# Mutating a minibinder against a UbiC transcription regulator-associated domain

The target is a UbiC transcription regulator-associated domain-containing protein from Pseudonocardiaceae.

Target sequence: MYARLEESGRRVASFAEKVGSRMPTPEEASRLQLGQGVTVLTVARVAYAQDGTPLEVNDMVLPADRCELTYEWTAD

Starting binder: ERRITEILEPNGSRKLTIKDGDDYLIVEVRFDGNELIIIVEINLPKQGLLQKNTFFFPVDSDSRERITVTVEFQGKPVIIRVKHEKLN

Backbone model:
């Protein structure tokens, strides 16, 4: 069972993540119930296989007046 | 835990929506003959999150495969199982 998943050759080799901000679309403003002038944070992350093929795309939209992004990693 | 199973013909697609109040999850499964694409939209308005995960799986049109994707919805796992069935 686990061997089938691991034998697929679809292991993530790298990630790319883009963080941005912009005004929301009207649909985003409605769905998130945003006030006037509230911007959104956008996070787009792609997981790639070793040959550069994308395996997963994750797109997030968050209200900038209530959310912040935190990144932690070990030096070395 | 929720389980979603789809059986796809070549070039088929299916869409499923799960709602709980204002929160909702939409699963779309597409197959174009060489690739299975699973798109999960998660909408949590009160938590201030709109999220879309897209998963890509190359598939052999001559094989049967079961592909499982797990996502989080409202703090709990949702298990999506997709069967790709061979032509003929």
């Amino acid at each position: 069972m686990y061997a089938r998943l691991e034998e697929s050759g679809r292991r993530v080799a790298s990630f790319a993540e883009k963080v941005g901000s912009r005004m929301p679309t009207p649909e985003e403003a409605s769905r998130l119930q945003l006030g006037q002038g509230v911007t959104v944070l956008t996070v787009a992350r792609v997981a790639y296989a070793q040959d550069g093929t994308p395996l997963e795309v994750n797109d997030m939209v968050l209200p900038a007046d209530r959310c912040e992004l935190t990144y932690e990693w070990t030096a070395d | 835990e929720r389980r979603i199973t789809e059986i796809l013909e070549p070039n088929g697609s299916r869409k499923l929506t799960i709602k709980d109040g204002d929160d909702y999850l939409i699963v779309e499964v597409r197959f174009d003959g060489n690739e299975l694409i699973i798109i999960v939209e998660i909408n949590l308005p009160k938590q201030g999150l709109l999220q879309k995960n897209t998963f890509f799986f190359p598939v052999d049109s001559d094989s049967r495969e079961r592909i499982t994707v797990t996502v989080e919805f409202q703090g709990k796992p949702v298990i999506i199982r997709v069967k790709h069935e061979k032509l003929n």

All structures and binding outcomes here are computed predictions, not experimental measurements.

## 1. Tyr24 to Gln, Asn53 to Thr, Thr54 to Ile

Predicted binding for this mutant falls below that of the starting design. Originally, binder Tyr24 hydrogen-bonds to target Arg31, and Asn53 to target Glu56 and Asn58. Thr54 pairs backbone to backbone with target Val57, as part of the binder's fifth strand, which runs along the target's 55–61 strand. The mutant cannot be placed reliably. Shortening Tyr24 or removing the Asn53 amide could cost hydrogen bonds, but the three effects cannot be separated.

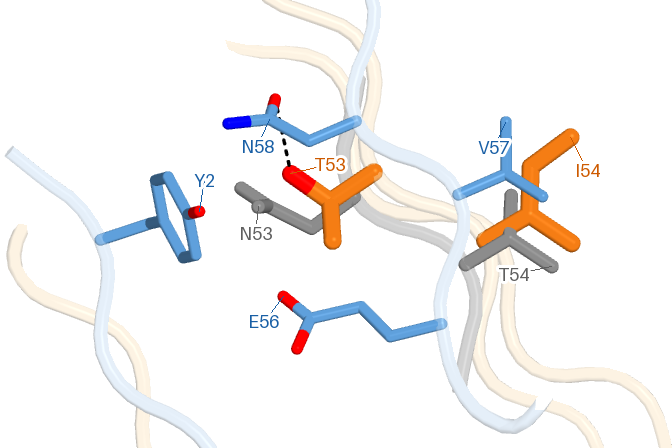
Asn53 to Thr and Thr54 to Ile near target Glu56, Val57 and Asn58, with old side chains gray, new ones orange and target residues blue. Each close-up shows one of several predicted models, with close polar atoms joined by dashes; only those that persist from model to model count as bonds in the text.

## 2. Glu41 to Thr, Asn53 to His, Phe55 to Met

Together these make for a worse predicted binder. Position 41 only grazes target Arg31 either way. His53 keeps the hydrogen bond to target Glu56 but loses the one to Asn58, while Met55 adds packing on target Ala3 and Leu5. The lost bond may matter, though no mutation is isolated, and the starting design stays.

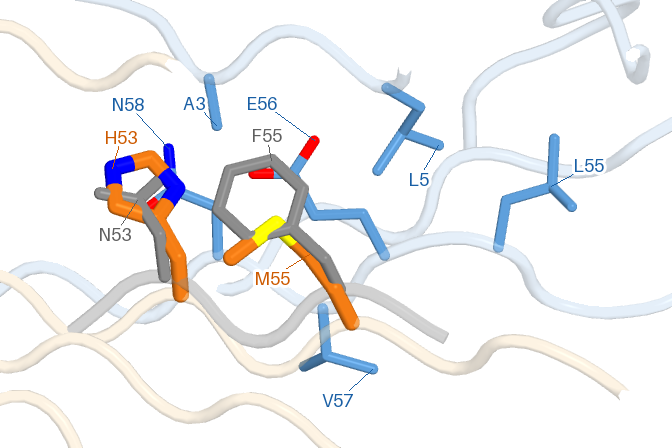
Asn53 to His and Phe55 to Met beside target Ala3, Leu5, Glu56 and Asn58.

## 3. Gly48 to Leu, Phe55 to Leu, Pro58 to Ala

This mutant shows greatly reduced binding in the model, with no trustworthy pose. Binder Gly48 lies close to target Leu32, Val61, Leu62 and Pro63, so a leucine may not fit there. The mutations also remove the Phe55 ring from target Glu56 and the Pro58 ring from target Arg10, and any of these could contribute.

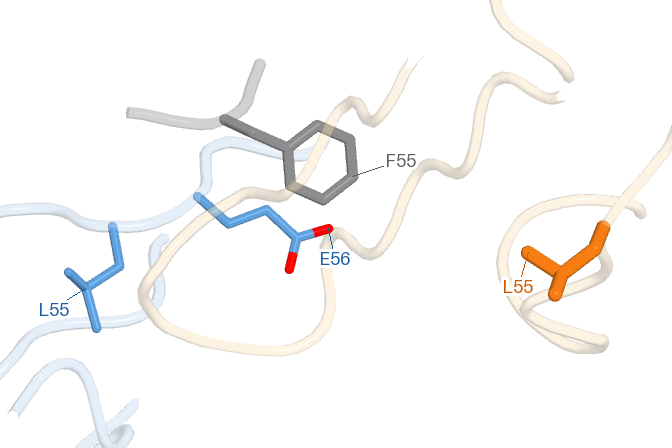
Phe55 to Leu near target Leu55 and Glu56, with the mutant laid onto the earlier pose.

## 4. Pro45 to Val

Predicted affinity improves. The proline, in the binder loop before the pairing strand, only brushes target Arg31 and Leu32. Valine packs against target Gln33 and makes a backbone hydrogen bond to target Arg66, and binder Asp22 gains a hydrogen bond to Gln33. Removing the proline ring probably lets the loop settle against the target. This becomes the best design so far.

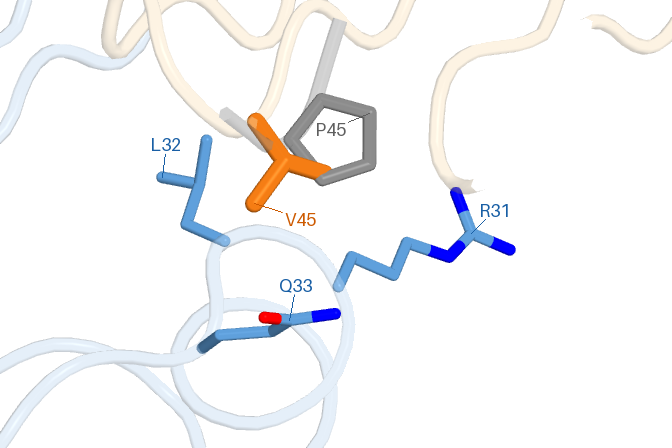
Pro45 to Val beside target Arg31, Leu32 and Gln33.

## 5. Val45 to Asp

The model suggests that this severely hinders recognition of the target. No dependable pose remains to compare with valine's contacts to target Gln33 and Arg66. A carboxylate is costly to strip of water and probably suits this packing site poorly. Val45 stays.

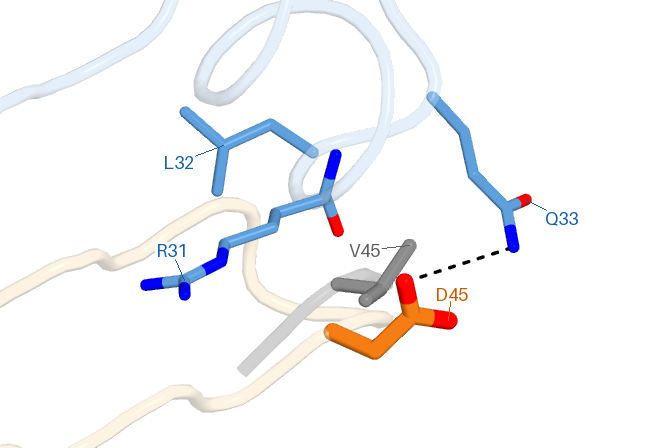
Val45 to Asp near target Arg31, Leu32 and Gln33.

## 6. Leu50 to Val

On this prediction, binding would be much weaker. Binder Leu50 pairs its backbone with target Val61 and rests its side chain on the helical target residues Arg31 and Leu32. The mutant has no well-defined pose. Valine favors strands, but is probably too short to reach the helix.

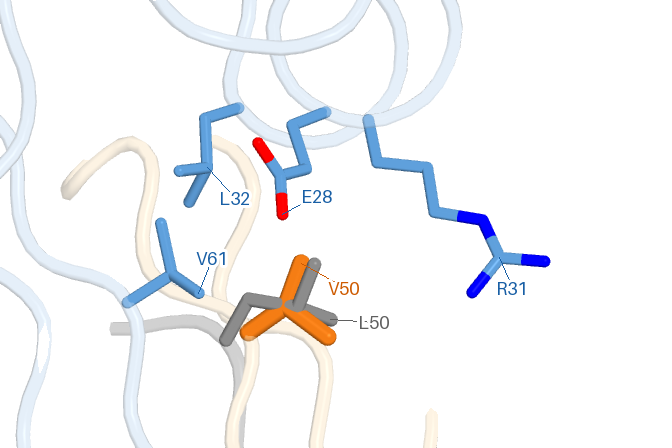
Leu50 to Val laid onto the earlier pose, with target Glu28, Arg31, Leu32 and Val61.

## 7. Leu44 to Gly

The result is a large loss in predicted binding, and the complex cannot be modelled with confidence. Leu44, on the binder's fourth strand, has only marginal contact with target Leu32, so direct contacts hardly explain this. It may instead brace the adjoining loop, which glycine would leave loose.

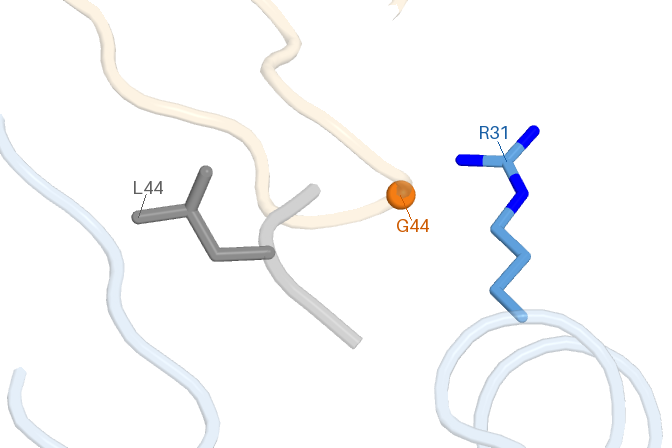
Leu44 to Gly laid onto the earlier pose, near target Arg31.

## 8. Lys52 to Asn

This makes for an essentially unchanged binder in the prediction. Both residues pair with target Asp59 through the backbone, which may be why the lysine's charge is dispensable. The best design so far keeps Lys52.

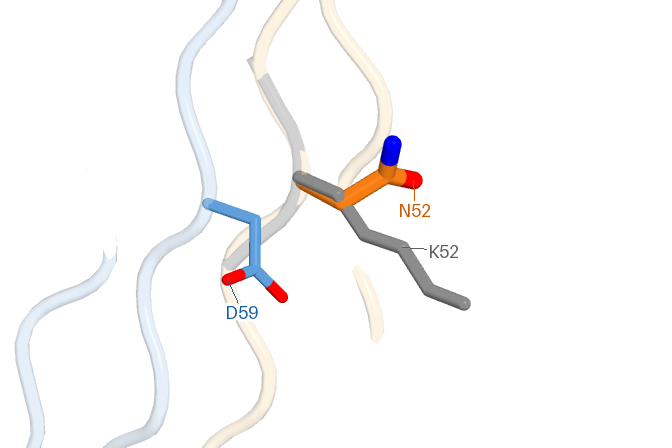
Lys52 to Asn opposite target Asp59.

## 9. Arg66 to Asn

This mutant shows about the same predicted binding. The binder's own Arg66, on its sixth strand, only skims target Glu7, and asparagine makes no lasting contact. Binder Phe57 gains packing on Glu7, while Val45 loses its backbone bond to target Arg66. The position looks peripheral, and the mutation is not kept.

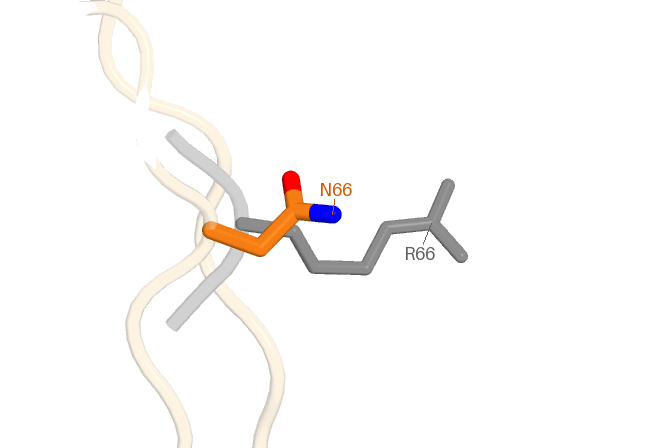
Binder Arg66 to Asn, with no target residue close enough to draw.

## 10. Leu50 to Met, Phe55 to Leu

Predicted affinity drops sharply. Met50 preserves leucine's contacts and adds target Glu28, and Leu55 packs on target Leu5 as well as Glu56. However, hydrogen bonds disappear from binder Asp22 to target Gln33, from Asn43 to the backbone of target Arg31, and from Val45 to target Arg66. The longer methionine may displace the surrounding loops, though Leu55 could share the blame.

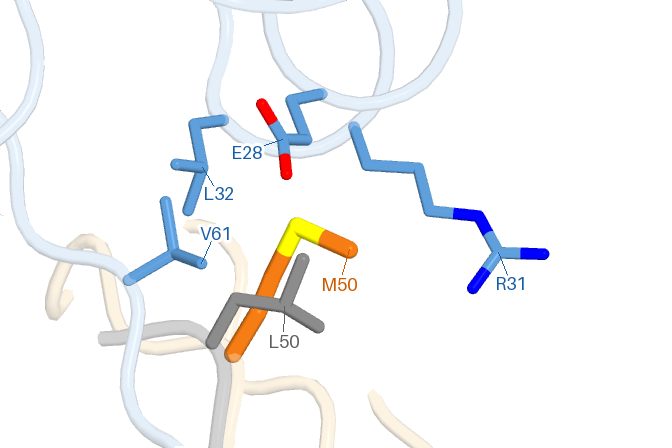
Leu50 to Met among target Glu28, Arg31, Leu32 and Val61.

## 11. Leu50 to Glu

The model suggests that this greatly hinders recognition, and it finds no reliable pose. Although target Arg31 is nearby, glutamate would put a charge against target Leu32 and near target Glu28. With the valine and methionine mutants, this suggests that the site needs both leucine's nonpolar character and its shape.

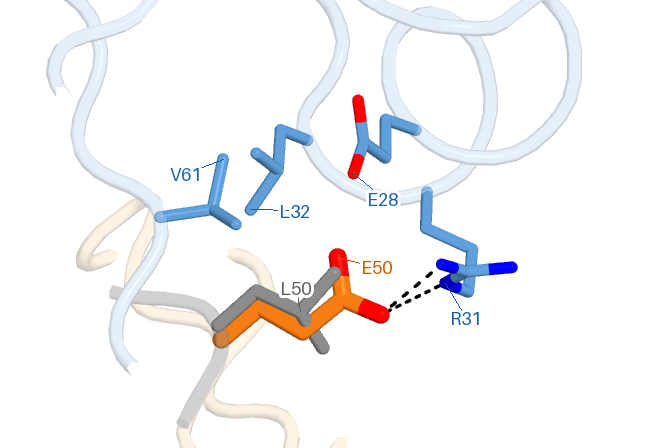
Leu50 to Glu among target Glu28, Arg31, Leu32 and Val61.

## 12. Asn43 to Asp, Gln47 to Glu

On this prediction, binding would be stronger. Binder Asn43 packs on target Arg31 and hydrogen-bonds to its backbone, whereas Asp43 forms a salt bridge with the side chain. Loop residue Glu47 lightly touches target Arg66 as well as Cys67, which the glutamine also grazes. Binder Leu50 gains packing on target Glu28 and Val61. Acids plausibly suit these arginines, with the salt bridge the clearest explanation, but neither mutation is tested alone. Both enter the best design so far.

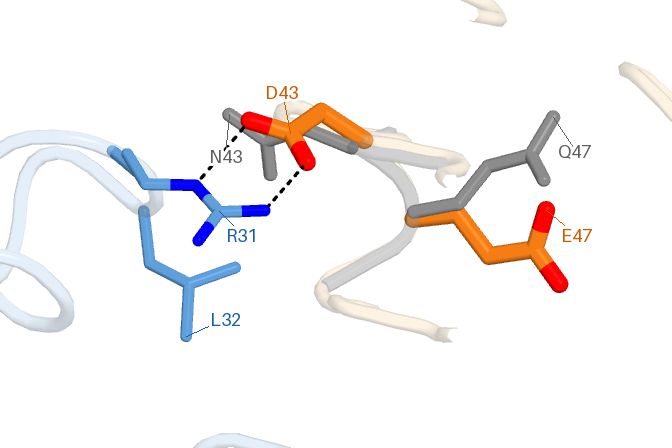
Asn43 to Asp and Gln47 to Glu, with target Arg31 and Leu32.

## 13. Phe55 to Arg

Predicted binding is on a par with the best design so far. The phenylalanine packs on target Ala3 and Glu56; arginine gives up Ala3 but adds a salt bridge to Glu56. Binder Asn53 gains a hydrogen bond to target Asn58, while it and Gln51 lose packing there. The trade seems to balance, and Phe55 stays.

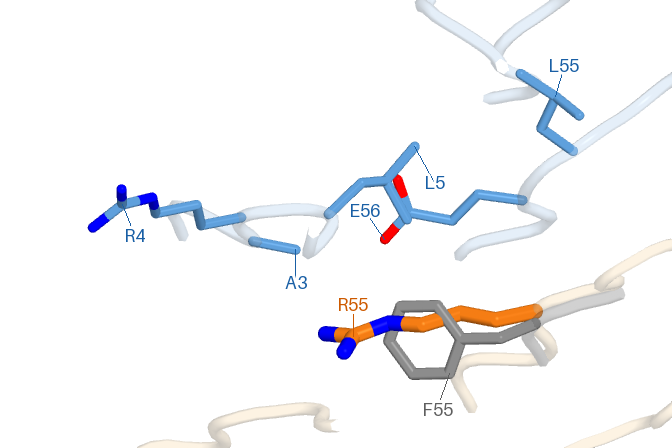
Phe55 to Arg near target Ala3, Leu5 and Glu56.

## 14. Phe55 to Arg, Thr68 to Val, Glu72 to Arg

This combination makes for a worse predicted binder. Arg55 again forms a salt bridge with target Glu56. On the binder's sixth strand, Val68 loosens threonine's packing on target Glu6, and Arg72 loses a faint contact with target Met1. Binder Lys46 also loses its backbone bond to target Arg66. Since Arg55 alone is neutral, the loss probably involves one or both of the other mutations.

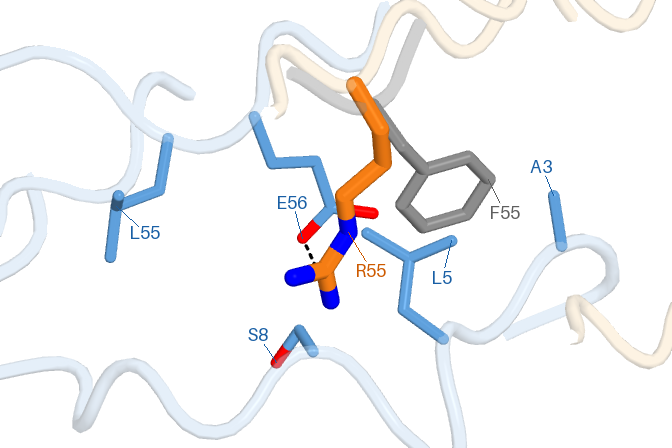
Phe55 to Arg near target Ala3, Leu5, Ser8 and Glu56.

## 15. Pro58 to Gln, Arg66 to Asn, Glu72 to Pro

This mutant shows reduced binding in the model. Gln58 largely gives up proline's packing on target Arg10, Asn66 makes no steady contact, and Pro72 packs on target Met1. Despite new contacts elsewhere, binder Asp22 and Val45 let go of target Gln33, and Tyr24 loses its bond to target Arg31. Asn66 was neutral in an earlier background, so suspicion falls on losing Pro58 or on placing a proline in the sixth strand.

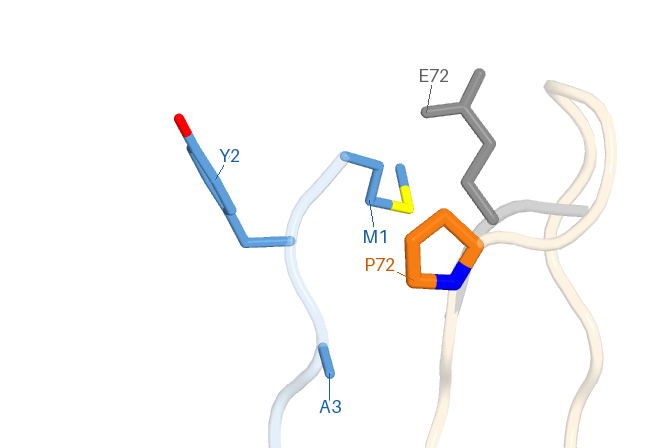
Glu72 to Pro near target Met1, Tyr2 and Ala3, with the old binder laid onto the new pose.

## 16. Ser13 to Glu, Val29 to Leu, Phe55 to Arg

Predicted affinity improves. Arg55 makes the same exchange as it does alone, trading target Ala3 for a salt bridge with Glu56. Positions 13 and 29, on the binder's second and third strands, have no steady target contact before or after, so the contacts do not explain the gain. These mutations may help the binder's fold, with or without a contribution from Arg55. All three are kept.

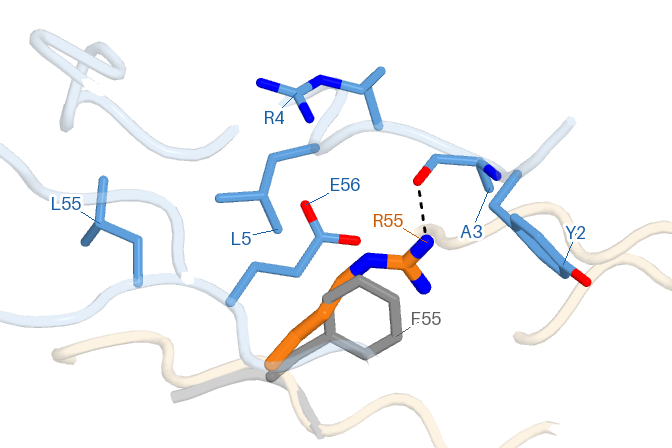
Phe55 to Arg near target Ala3, Arg4, Leu5 and Glu56.

## What the target wants

The last mutant is the best overall, with a confidently modelled interface and far better predicted binding than the start. It carries Ser13 to Glu, Val29 to Leu, Asn43 to Asp, Pro45 to Val, Gln47 to Glu and Phe55 to Arg.

Final binder: ERRITEILEPNGERKLTIKDGDDYLIVELRFDGNELIIIVEIDLVKEGLLQKNTRFFPVDSDSRERITVTVEFQGKPVIIRVKHEKLN

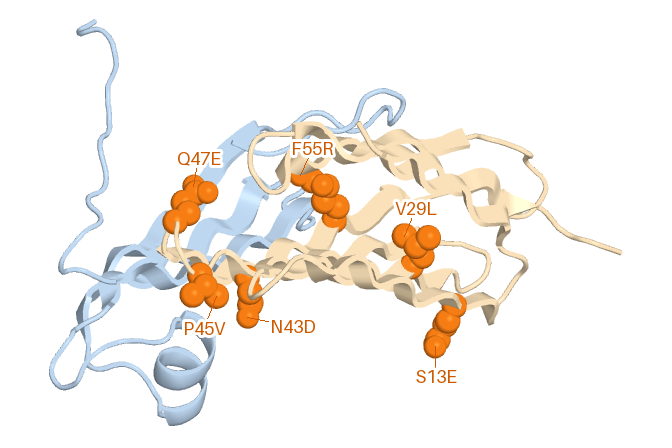
The final complex, with the target pale blue, the binder pale orange and the side chains that differ from the start as orange spheres.

The predictions favor a binder that extends the target's sheet, pairing binder residues 50, 52, 54 and 56 with target Val61, Asp59, Val57 and Leu55. Along that strand, they favor leucine at 50 against the target helix, with Leu49 covering target Met60 and Leu62. The amides of Gln51 and Asn53 serve target Asn58 and Glu56, Phe57 packs on target Leu5, and Pro58 on target Arg10. Position 52 tolerates lysine or asparagine, and 55 phenylalanine or arginine.

Around the helix, the predictions favor valine at binder position 45, Asp22 bonding to target Gln33, and acids at 43 and 47, taken together, near target Arg31 and Arg66. They disfavor shortening or charging Leu50, an acid at 45 and glycine at 44. Less certainly, because these changes come only in combinations, they also argue against methionine at 50, leucine at 55, bulk at 48 and replacing Asn53 or Pro58.